A nanobody against the helical face of an HxlR-family regulator

The target was a DNA-binding transcriptional regulator of the HxlR family from Chitinophaga, possibly a single domain of it. Its site lay on helices, where the nonpolar Leu94, Pro95, Ile97 and Val98 were flanked by polar residues including Asp33, Asn36, Arg37, Asp101 and Gln102.

Target sequence: MQTYERKTPEDLDCGVTVFMKVLGAKWKPCIVDLINRGYKRPSEIHKQLIAATPRVVDMQLKELESYGIVCKKVHKGFPLHVDYSLTDMGKSLLPVIVSMDQWGAAYSGKVKKVSSGRQAASCMVSTTE

Starting nanobody: DVQLVESGGGLVQAGGSLRVSCAASGRTDNTITMGWFRQAPGKEREFVAAIILILGSTYYADSVKGRFTISRDSAKNTVYLQMNSLKPEDTAVYYCAASKTLFLKGLRRPEGYDYWGQGTQVTVSS

The two are predicted to dock like this:
């Protein structure tokens, strides 16, 4: 497989940059969680991630497969279906994702204030209901 | 499928100590959290302690902090709850629970756990 180097390439000698390339998409940690919990079929995963389109979820599953995080098995019976499972490399991400969740929970209050405060505070509205 | 078997319950005098154990078997390789809950007669099942197996982090209900310690065997299939300075209020059936979810929002609630043991009775006499 051939790849093109960018003019300002990603620093793939940096572990954080490598990690973000692999897992740095909106739904990937959720997909890993669901597969770990036993949701193996794309249709099952789609039902759990209602905020994401099936196309986006399938794209992120394909990316996880290409990096060796998940394995796809195609069952060619009727109906045709696909099952996903975590590889050993994929399982090694579980403690990382749990640690990310702990950090997010600990600081969620500060993050929410930053995200919402400008919208609410930018217009000093009289309480005219 | 994960099966959980508690042991080590019994009768102990107030101020005493007791250790309960939870042996896990079956498909345990993807288990993230194990915890202890307890249920006194006429009360709802309440959180006691939890351990995140892959990180070693521990969590306790306020009522047991400083008195109870959750730990795991280095072989990683058994979780313990060491209960010191026991009070009559600690009398309950103690349940072991396990969860496979990476997101810890429900860690302190029974709904956050997928697998449950049968329970072991702990009775603290005055």
């Amino acid at each position: 497989m051939q790849t093109y180097e960018r003019k300002t390439p990603e620093d793939l000698d940096c572990g954080v940059t490598v990690f973000m390339k692999v897992l740095g998409a909106k739904w990937k940690p959720c997909i890993v969680d669901l597969i770990n919990r036993g949701y193996k079929r794309p249709s099952e995963i789609h039902k759990q991630l209602i905020a994401a389109t099936p196309r986006v979820v399938d794209m992120q599953l394909k990316e996880l497969e290409s990096y060796g995080i998940v394995c796809k098995k195609v069952h060619k019976g009727f109906p045709l279906h696909v099952d996903y499972s975590l590889t050993d490399m994929g399982k090694s991400l579980l403690p990382v994702i749990v640690s990310m969740d702990q950090w997010g929970a600990a600081y969620s209050g500060k993050v929410k204030k930053v995200s919402s405060g400008r919208q609410a505070a930018s217009c000093m509205v009289s309480t005219t209901e | 499928d994960v099966q959980l078997v508690e042991s080590g319950g019994g009768l102990v005098q107030a101020g005493g100590s007791l250790r309960v154990s939870c042996a896990a078997s079956g498909r345990t390789d993807n288990t993230i959290t194990m915890g202890w809950f307890r249920q006194a007669p006429g009360k709802e099942r309440e959180f006691v302690a939890a351990i995140i197996l892959i990180l070693g982090s521990t969590y306790y209900a306020d009522s047991v902090k400083g008195r109870f310690t959750i730990s795991r065997d280095s072989a990683k299939n058994t979780v313990y709850l060491q209960m010191n300075s026991l009070k009559p209020e600690d009398t309950a059936v103690y349940y072991c629970a396990a969860s496979k979810t990476l997101f810890l929002k429900g860690l302190r609630r029974p709904e956050g756990y997928d697998y449950w043991g049968q329970g072991t009775q702990v009775t603290v006499s005055s």

Every structure and binding effect described here was computed, and none was measured. Numbering runs sequentially along each chain rather than by an antibody scheme, and all mutations were in the binder. The starting nanobody, which was the first working design, reached the site with all three of its binding loops, CDR1, CDR2 and CDR3.

The first trial changed asparagine 30 to aspartate in CDR1 and leucine 102 to lysine in CDR3. Once these were in the sequence, predicted affinity was far lower. No reliable complex emerged. Asn30 had hydrogen-bonded to the backbone of target Asn36, while Leu102 had nestled against target Val32, Asp33, Leu94, Ile97 and Val98. Burying a charge among these mostly nonpolar groups was probably costly.

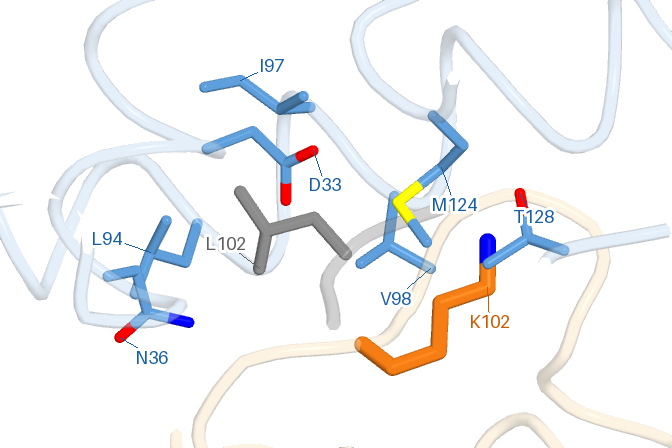
Leucine 102 to lysine near target Asp33, Leu94, Ile97 and Val98, with the old side chain gray, the new one orange and target residues blue. Only one of the repeated predictions is pictured each time, with dashes for its possible hydrogen bonds; the text goes by what most predictions agree on, which may be fewer bonds.

The second trial changed isoleucine 54 to valine in CDR2 and threonine 101 to glycine in CDR3. As a result, predicted affinity was gained, and this became the working design. Valine kept target Pro95 and Val98 but released Leu94, which binder Ile32 now met. Glycine gave up a hydrogen bond to target Asp33, while binder Asp114 gained a salt bridge to target Arg37. Smaller residues may have let the loops settle closer.

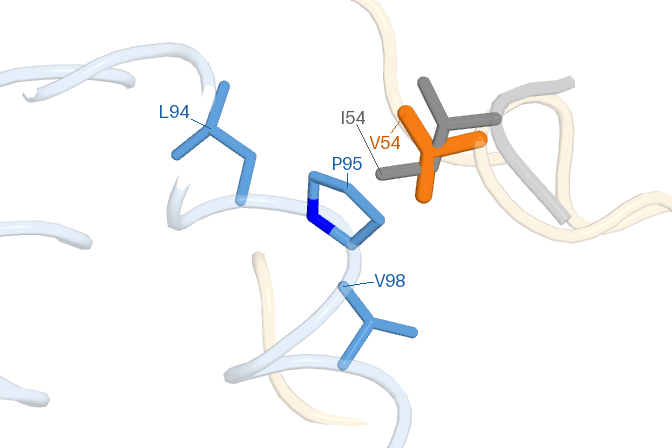
Isoleucine 54 to valine beside target Leu94, Pro95 and Val98.

The third trial changed lysine 100 to proline and glycine 101 to alanine, both in CDR3. With these in place, modelled binding was far weaker than for the working design. The variant had no trustworthy placement. Lys100 had rested against target Arg37 and bonded through its backbone to Asn36. Proline restricts the backbone and lacks an amide hydrogen, so it plausibly disturbed that arrangement.

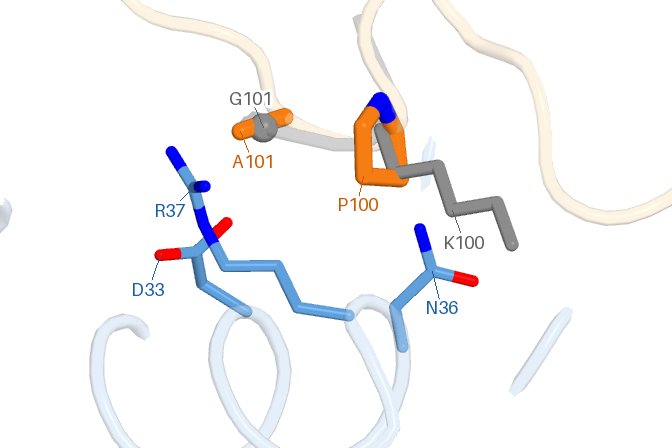
Lysine 100 to proline and glycine 101 to alanine, laid onto the earlier pose near target Asp33, Asn36 and Arg37.

The fourth trial changed valine 54 to tyrosine and, in CDR3, leucine 104 to tyrosine. Computed binding came out far weaker. Val54 had covered target Pro95 and Val98, and Leu104 had lain against target Asp101 and Gln102, with a backbone hydrogen bond to the former. The variant could not be positioned with confidence, perhaps because the rings were too bulky.

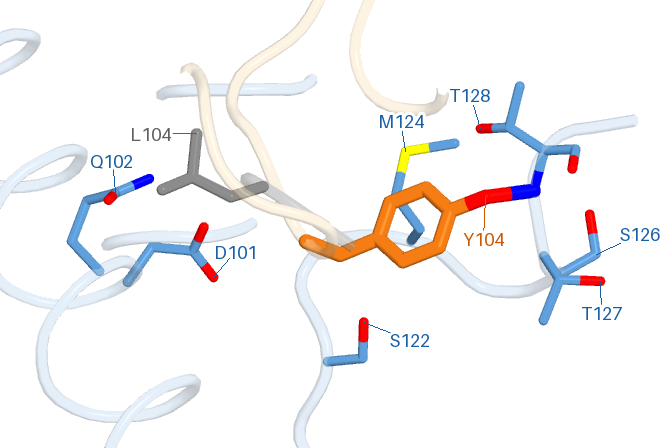
Leucine 104 to tyrosine near target Asp101 and Gln102.

The fifth trial changed leucine 55 to valine in CDR2 and aspartate 114 to leucine in CDR3. Once both were present, predicted affinity was higher, and the pair was carried forward. Valine retained target Pro95 and Val98 while leaving Ser99. Leu114 made no lasting contact, so the salt bridge to target Arg37 disappeared, and binder Phe103 lost target Pro29. These losses did not explain the gain, but the salt bridge appeared dispensable.

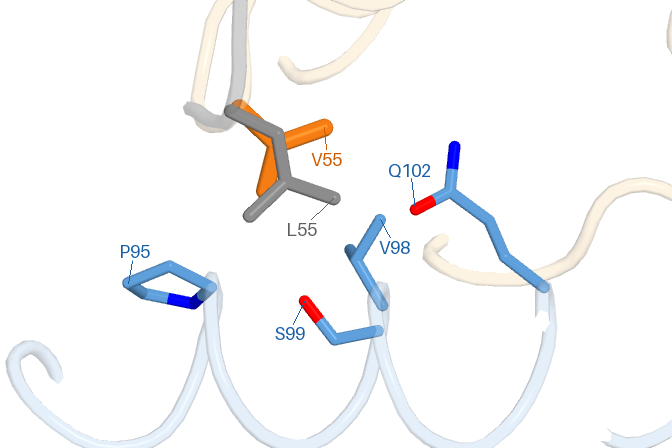
Leucine 55 to valine beside target Pro95, Val98 and Ser99.

The sixth trial changed lysine 100 to proline and phenylalanine 103 to leucine in CDR3. Much predicted affinity was lost as a result. No dependable binding mode remained. The Phe103 ring had spanned target Cys30, Asp33, Ile97 and Asp101, a surface that leucine might cover poorly, although the proline alone could have been responsible.

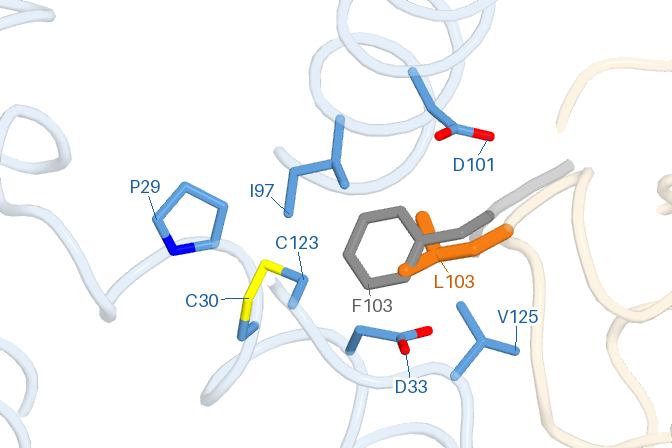
Phenylalanine 103 to leucine near target Cys30, Asp33, Ile97 and Asp101.

The seventh trial changed valine 55 to glycine and serine 57 to threonine in CDR2. With these in place, modelled binding was far weaker than for the working design. The complex became uncertain. Glycine removed the side chain that had met target Pro95 and Val98. Threonine retained a hydroxyl, but its methyl group may have hindered the hydrogen bond that Ser57 had made to target Gln102.

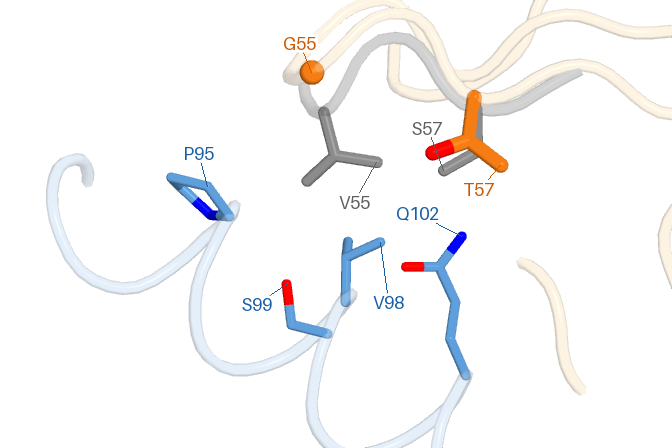
Valine 55 to glycine and serine 57 to threonine, laid onto the earlier pose near target Pro95, Val98 and Gln102.

The eighth trial changed isoleucine 32 to valine in CDR1 and leucine 102 to tyrosine. With this pair, computed binding came out far weaker. No credible pose was found. Valine shortened the side chain that had reached target Leu94, and tyrosine's rigid ring and hydroxyl probably fitted badly where Leu102 had lain against target Leu94, Ile97 and Val98.

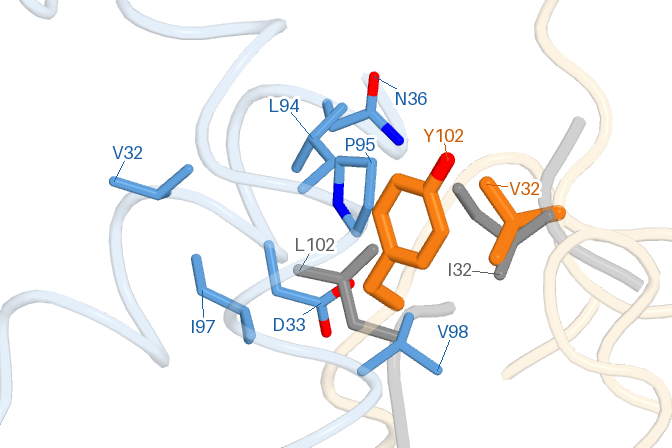
Leucine 102 to tyrosine and isoleucine 32 to valine near target Leu94, Ile97 and Val98.

The ninth trial changed arginine 27 to tryptophan in CDR1 and leucine 102 to methionine. Once they were introduced, predicted affinity was far lower. Neither residue at 27 held the target. Methionine kept target Leu94 and Val98 but lost Val32, Ile97 and Asp33, including the backbone hydrogen bond. Binder Asn30 also lost its bonds to target Asn36, though Thr31 newly touched target Leu94. Leucine's branched shape therefore seemed to matter beyond its nonpolar character.

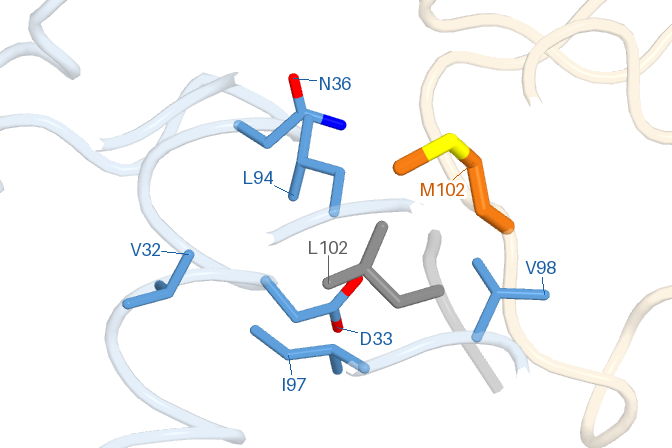
Leucine 102 to methionine among target Val32, Asp33, Leu94, Ile97 and Val98.

The tenth trial changed aspartate 29 to threonine in CDR1 and leucine 102 to glutamate. As a result, much predicted affinity was lost. The nanobody found no convincing position. Threonine could not reproduce the salt bridge from Asp29 to target Lys91, and glutamate brought a negative charge to a nonpolar spot beside target Asp33, probably the heavier penalty.

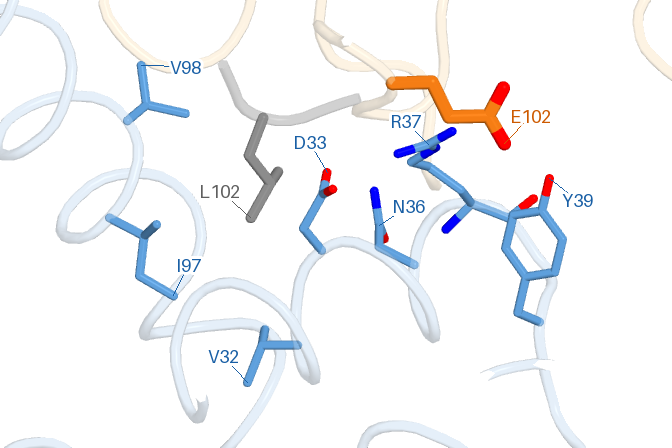
Leucine 102 to glutamate, laid onto the earlier pose near target Asp33, Ile97 and Val98.

The eleventh trial changed valine 54 to isoleucine and leucine 104 to isoleucine. With both in place, modelled binding was weaker than for the working design. Ile54 regained target Leu94. Ile104 kept the backbone bond to target Asp101 but exchanged Gln102 for Ala105, and binder Asp29 lost its salt bridge to target Lys91. Even conservative substitutions thus appeared able to unsettle the fit.

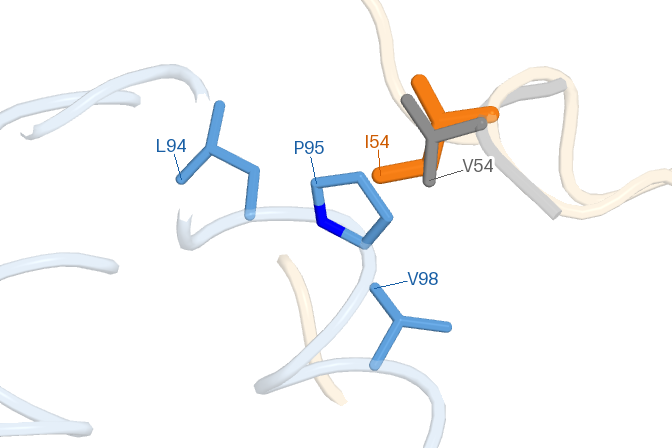
Valine 54 to isoleucine beside target Leu94, Pro95 and Val98.

The twelfth trial changed isoleucine 32 to valine and phenylalanine 103 to proline. Computed binding came out far weaker. The complex could not be reliably modelled. Proline removed the aromatic ring from target Cys30, Asp33, Ile97 and Asp101 and probably distorted the middle of CDR3, while valine may have loosened the contact with target Leu94.

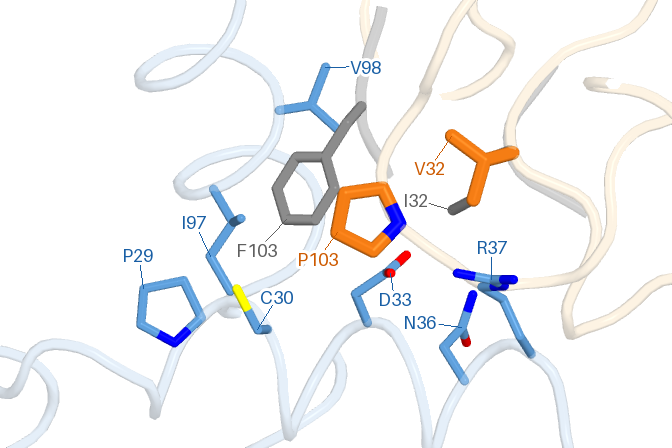
Phenylalanine 103 to proline and isoleucine 32 to valine, laid onto the earlier pose near target Cys30, Asp33 and Ile97.

The thirteenth trial changed serine 99 to arginine and lysine 100 to leucine in CDR3. Once these were in the sequence, predicted affinity was higher, and the variant became the working design. Position 99 stayed clear of the target. Leu100, like lysine, leaned on target Arg37 and bonded through its backbone to Asn36. Removing a positive charge beside arginine may have helped, but the unchanged contacts left the cause open.

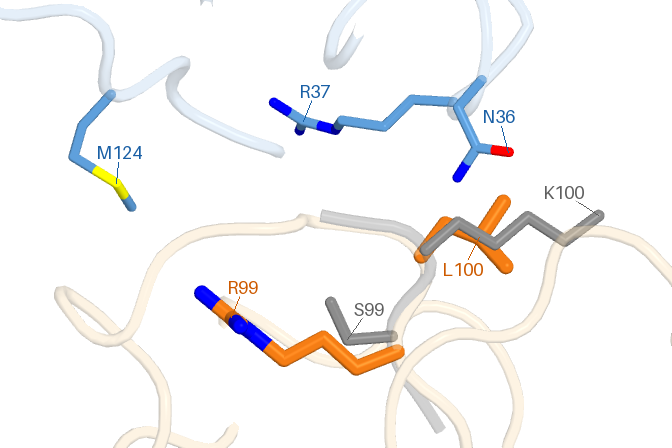
Lysine 100 to leucine and serine 99 to arginine near target Asn36 and Arg37.

The fourteenth trial changed isoleucine 32 to tyrosine and valine 54 to tyrosine. Much predicted affinity was lost as a result. Ile32 had by now only grazed the target, and Tyr32 made no stable contact. Tyr54 met target Leu94 and Pro95 but left Val98. The pose shifted, perhaps to accommodate the rings: binder Thr31 replaced Asn30 in bonding to target Asn36, and Leu102 lost its backbone bond to target Asp33.

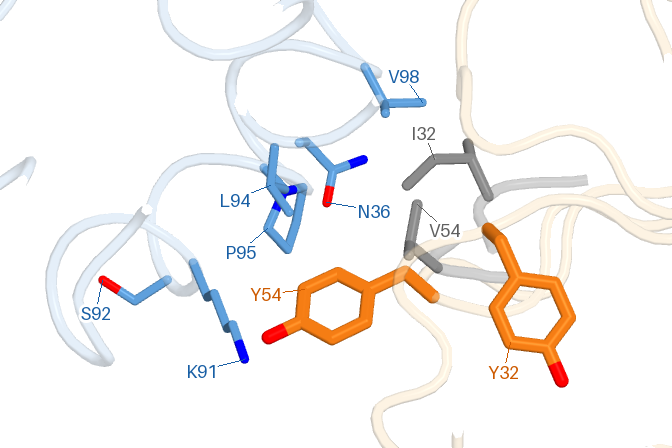
Valine 54 to tyrosine and isoleucine 32 to tyrosine near target Asn36, Leu94, Pro95 and Val98.

The fifteenth trial changed valine 54 to phenylalanine and serine 57 to isoleucine. With these in place, modelled binding was weaker than for the working design. Phe54 also traded target Val98 for Leu94, and binder Val55 lost target Pro95, suggesting that a ring displaced the loop. Ile57 touched target Gln102 but could not replace serine's hydrogen bond.

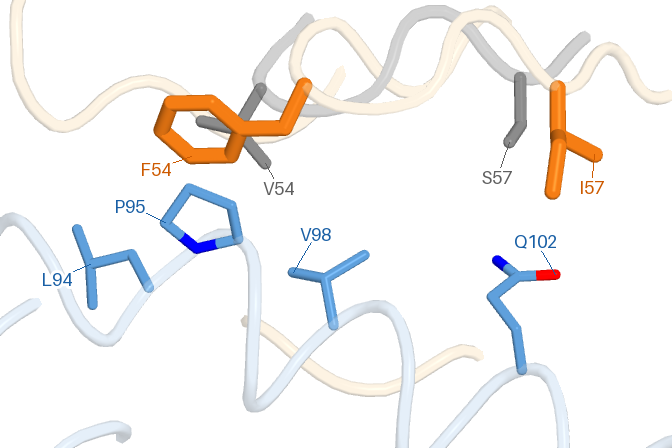
Valine 54 to phenylalanine and serine 57 to isoleucine near target Leu94, Pro95, Val98 and Gln102.

The sixteenth trial changed serine 57 to leucine and phenylalanine 103 to leucine. Computed binding came out far weaker. Leu57 lay against target Gln102 without a hydrogen bond. Leu103 kept target Asp33 and Asp101 and reached Met124, but abandoned Cys30 and Ile97. The nanobody shifted, with Arg27 bonding to target Asn36 in place of Asn30, and Val54 leaving target Val98. The ring may have helped fix the orientation.

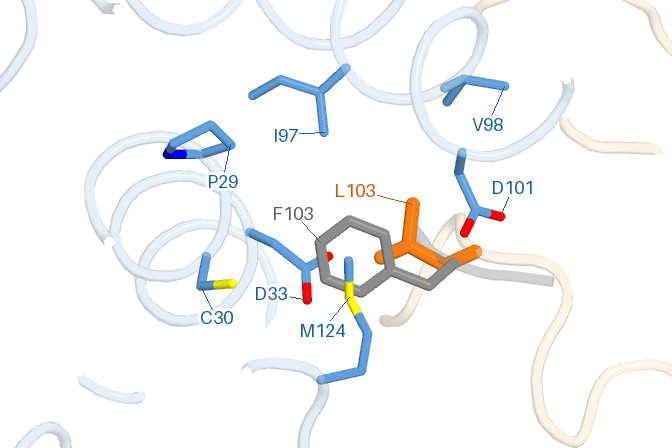
Phenylalanine 103 to leucine near target Cys30, Asp33, Ile97, Asp101 and Met124.

The seventeenth trial changed asparagine 30 to leucine and leucine 100 to glutamate. Once both were present, predicted affinity was far lower. Leu30 lost asparagine's hydrogen bonds to target Asn36 and made no lasting contact. Glu100 only brushed target Asn36 and Arg37, losing the backbone bond and forming no salt bridge despite the opposite charge nearby.

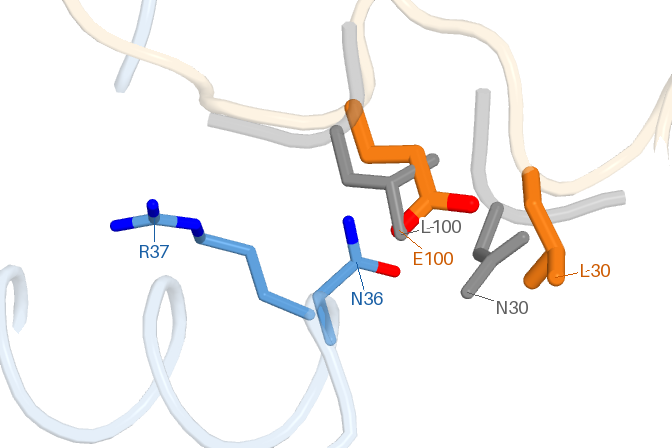
Leucine 100 to glutamate and asparagine 30 to leucine near target Asn36 and Arg37.

The best design overall came from the thirteenth trial. It carried Val54, Val55, Arg99, Leu100, Gly101 and Leu114, had a confidently modelled interface, and was predicted to bind far better than the start.

Final nanobody: DVQLVESGGGLVQAGGSLRVSCAASGRTDNTITMGWFRQAPGKEREFVAAIILVVGSTYYADSVKGRFTISRDSAKNTVYLQMNSLKPEDTAVYYCAARLGLFLKGLRRPEGYLYWGQGTQVTVSS

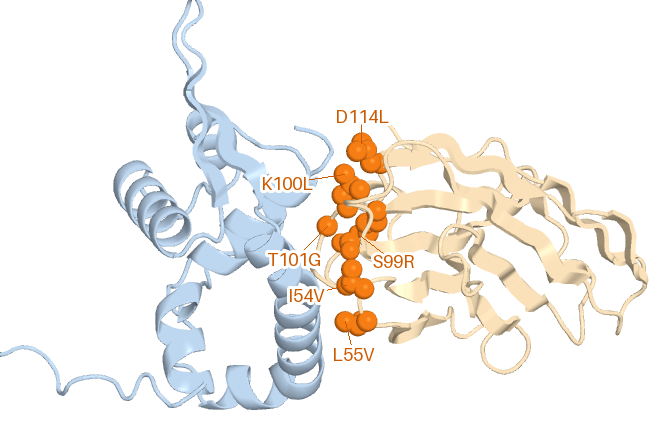
The final complex, with the target pale blue, the binder pale orange and side chains that differ from the start as orange spheres.

Because mutations came in pairs, preferences at single positions remained inferences. The predictions favored a CDR3 core of Leu102 against target Leu94, Ile97 and Val98, aromatic Phe103 against target Cys30 and Ile97, and Leu104 against target Gln102. Backbone hydrogen bonds from binder positions 100, 102 and 104 held this loop to target Asn36, Asp33 and Asp101, with leucine at 100 beside target Arg37. CDR2 did best with compact valines at 54 and 55 over target Pro95 and Val98. At the polar edges, binder Asn30 bonded to target Asn36, and binder Ser57 and Tyr59 to target Gln102.

The predictions disfavored charge or a different shape at 102, proline at 100 or 103, loss of the ring at 103, aromatic bulk at 54, and nonpolar replacements at 30 or 57. They favored closely fitted nonpolar side chains and preserved hydrogen bonds over added bulk or charge.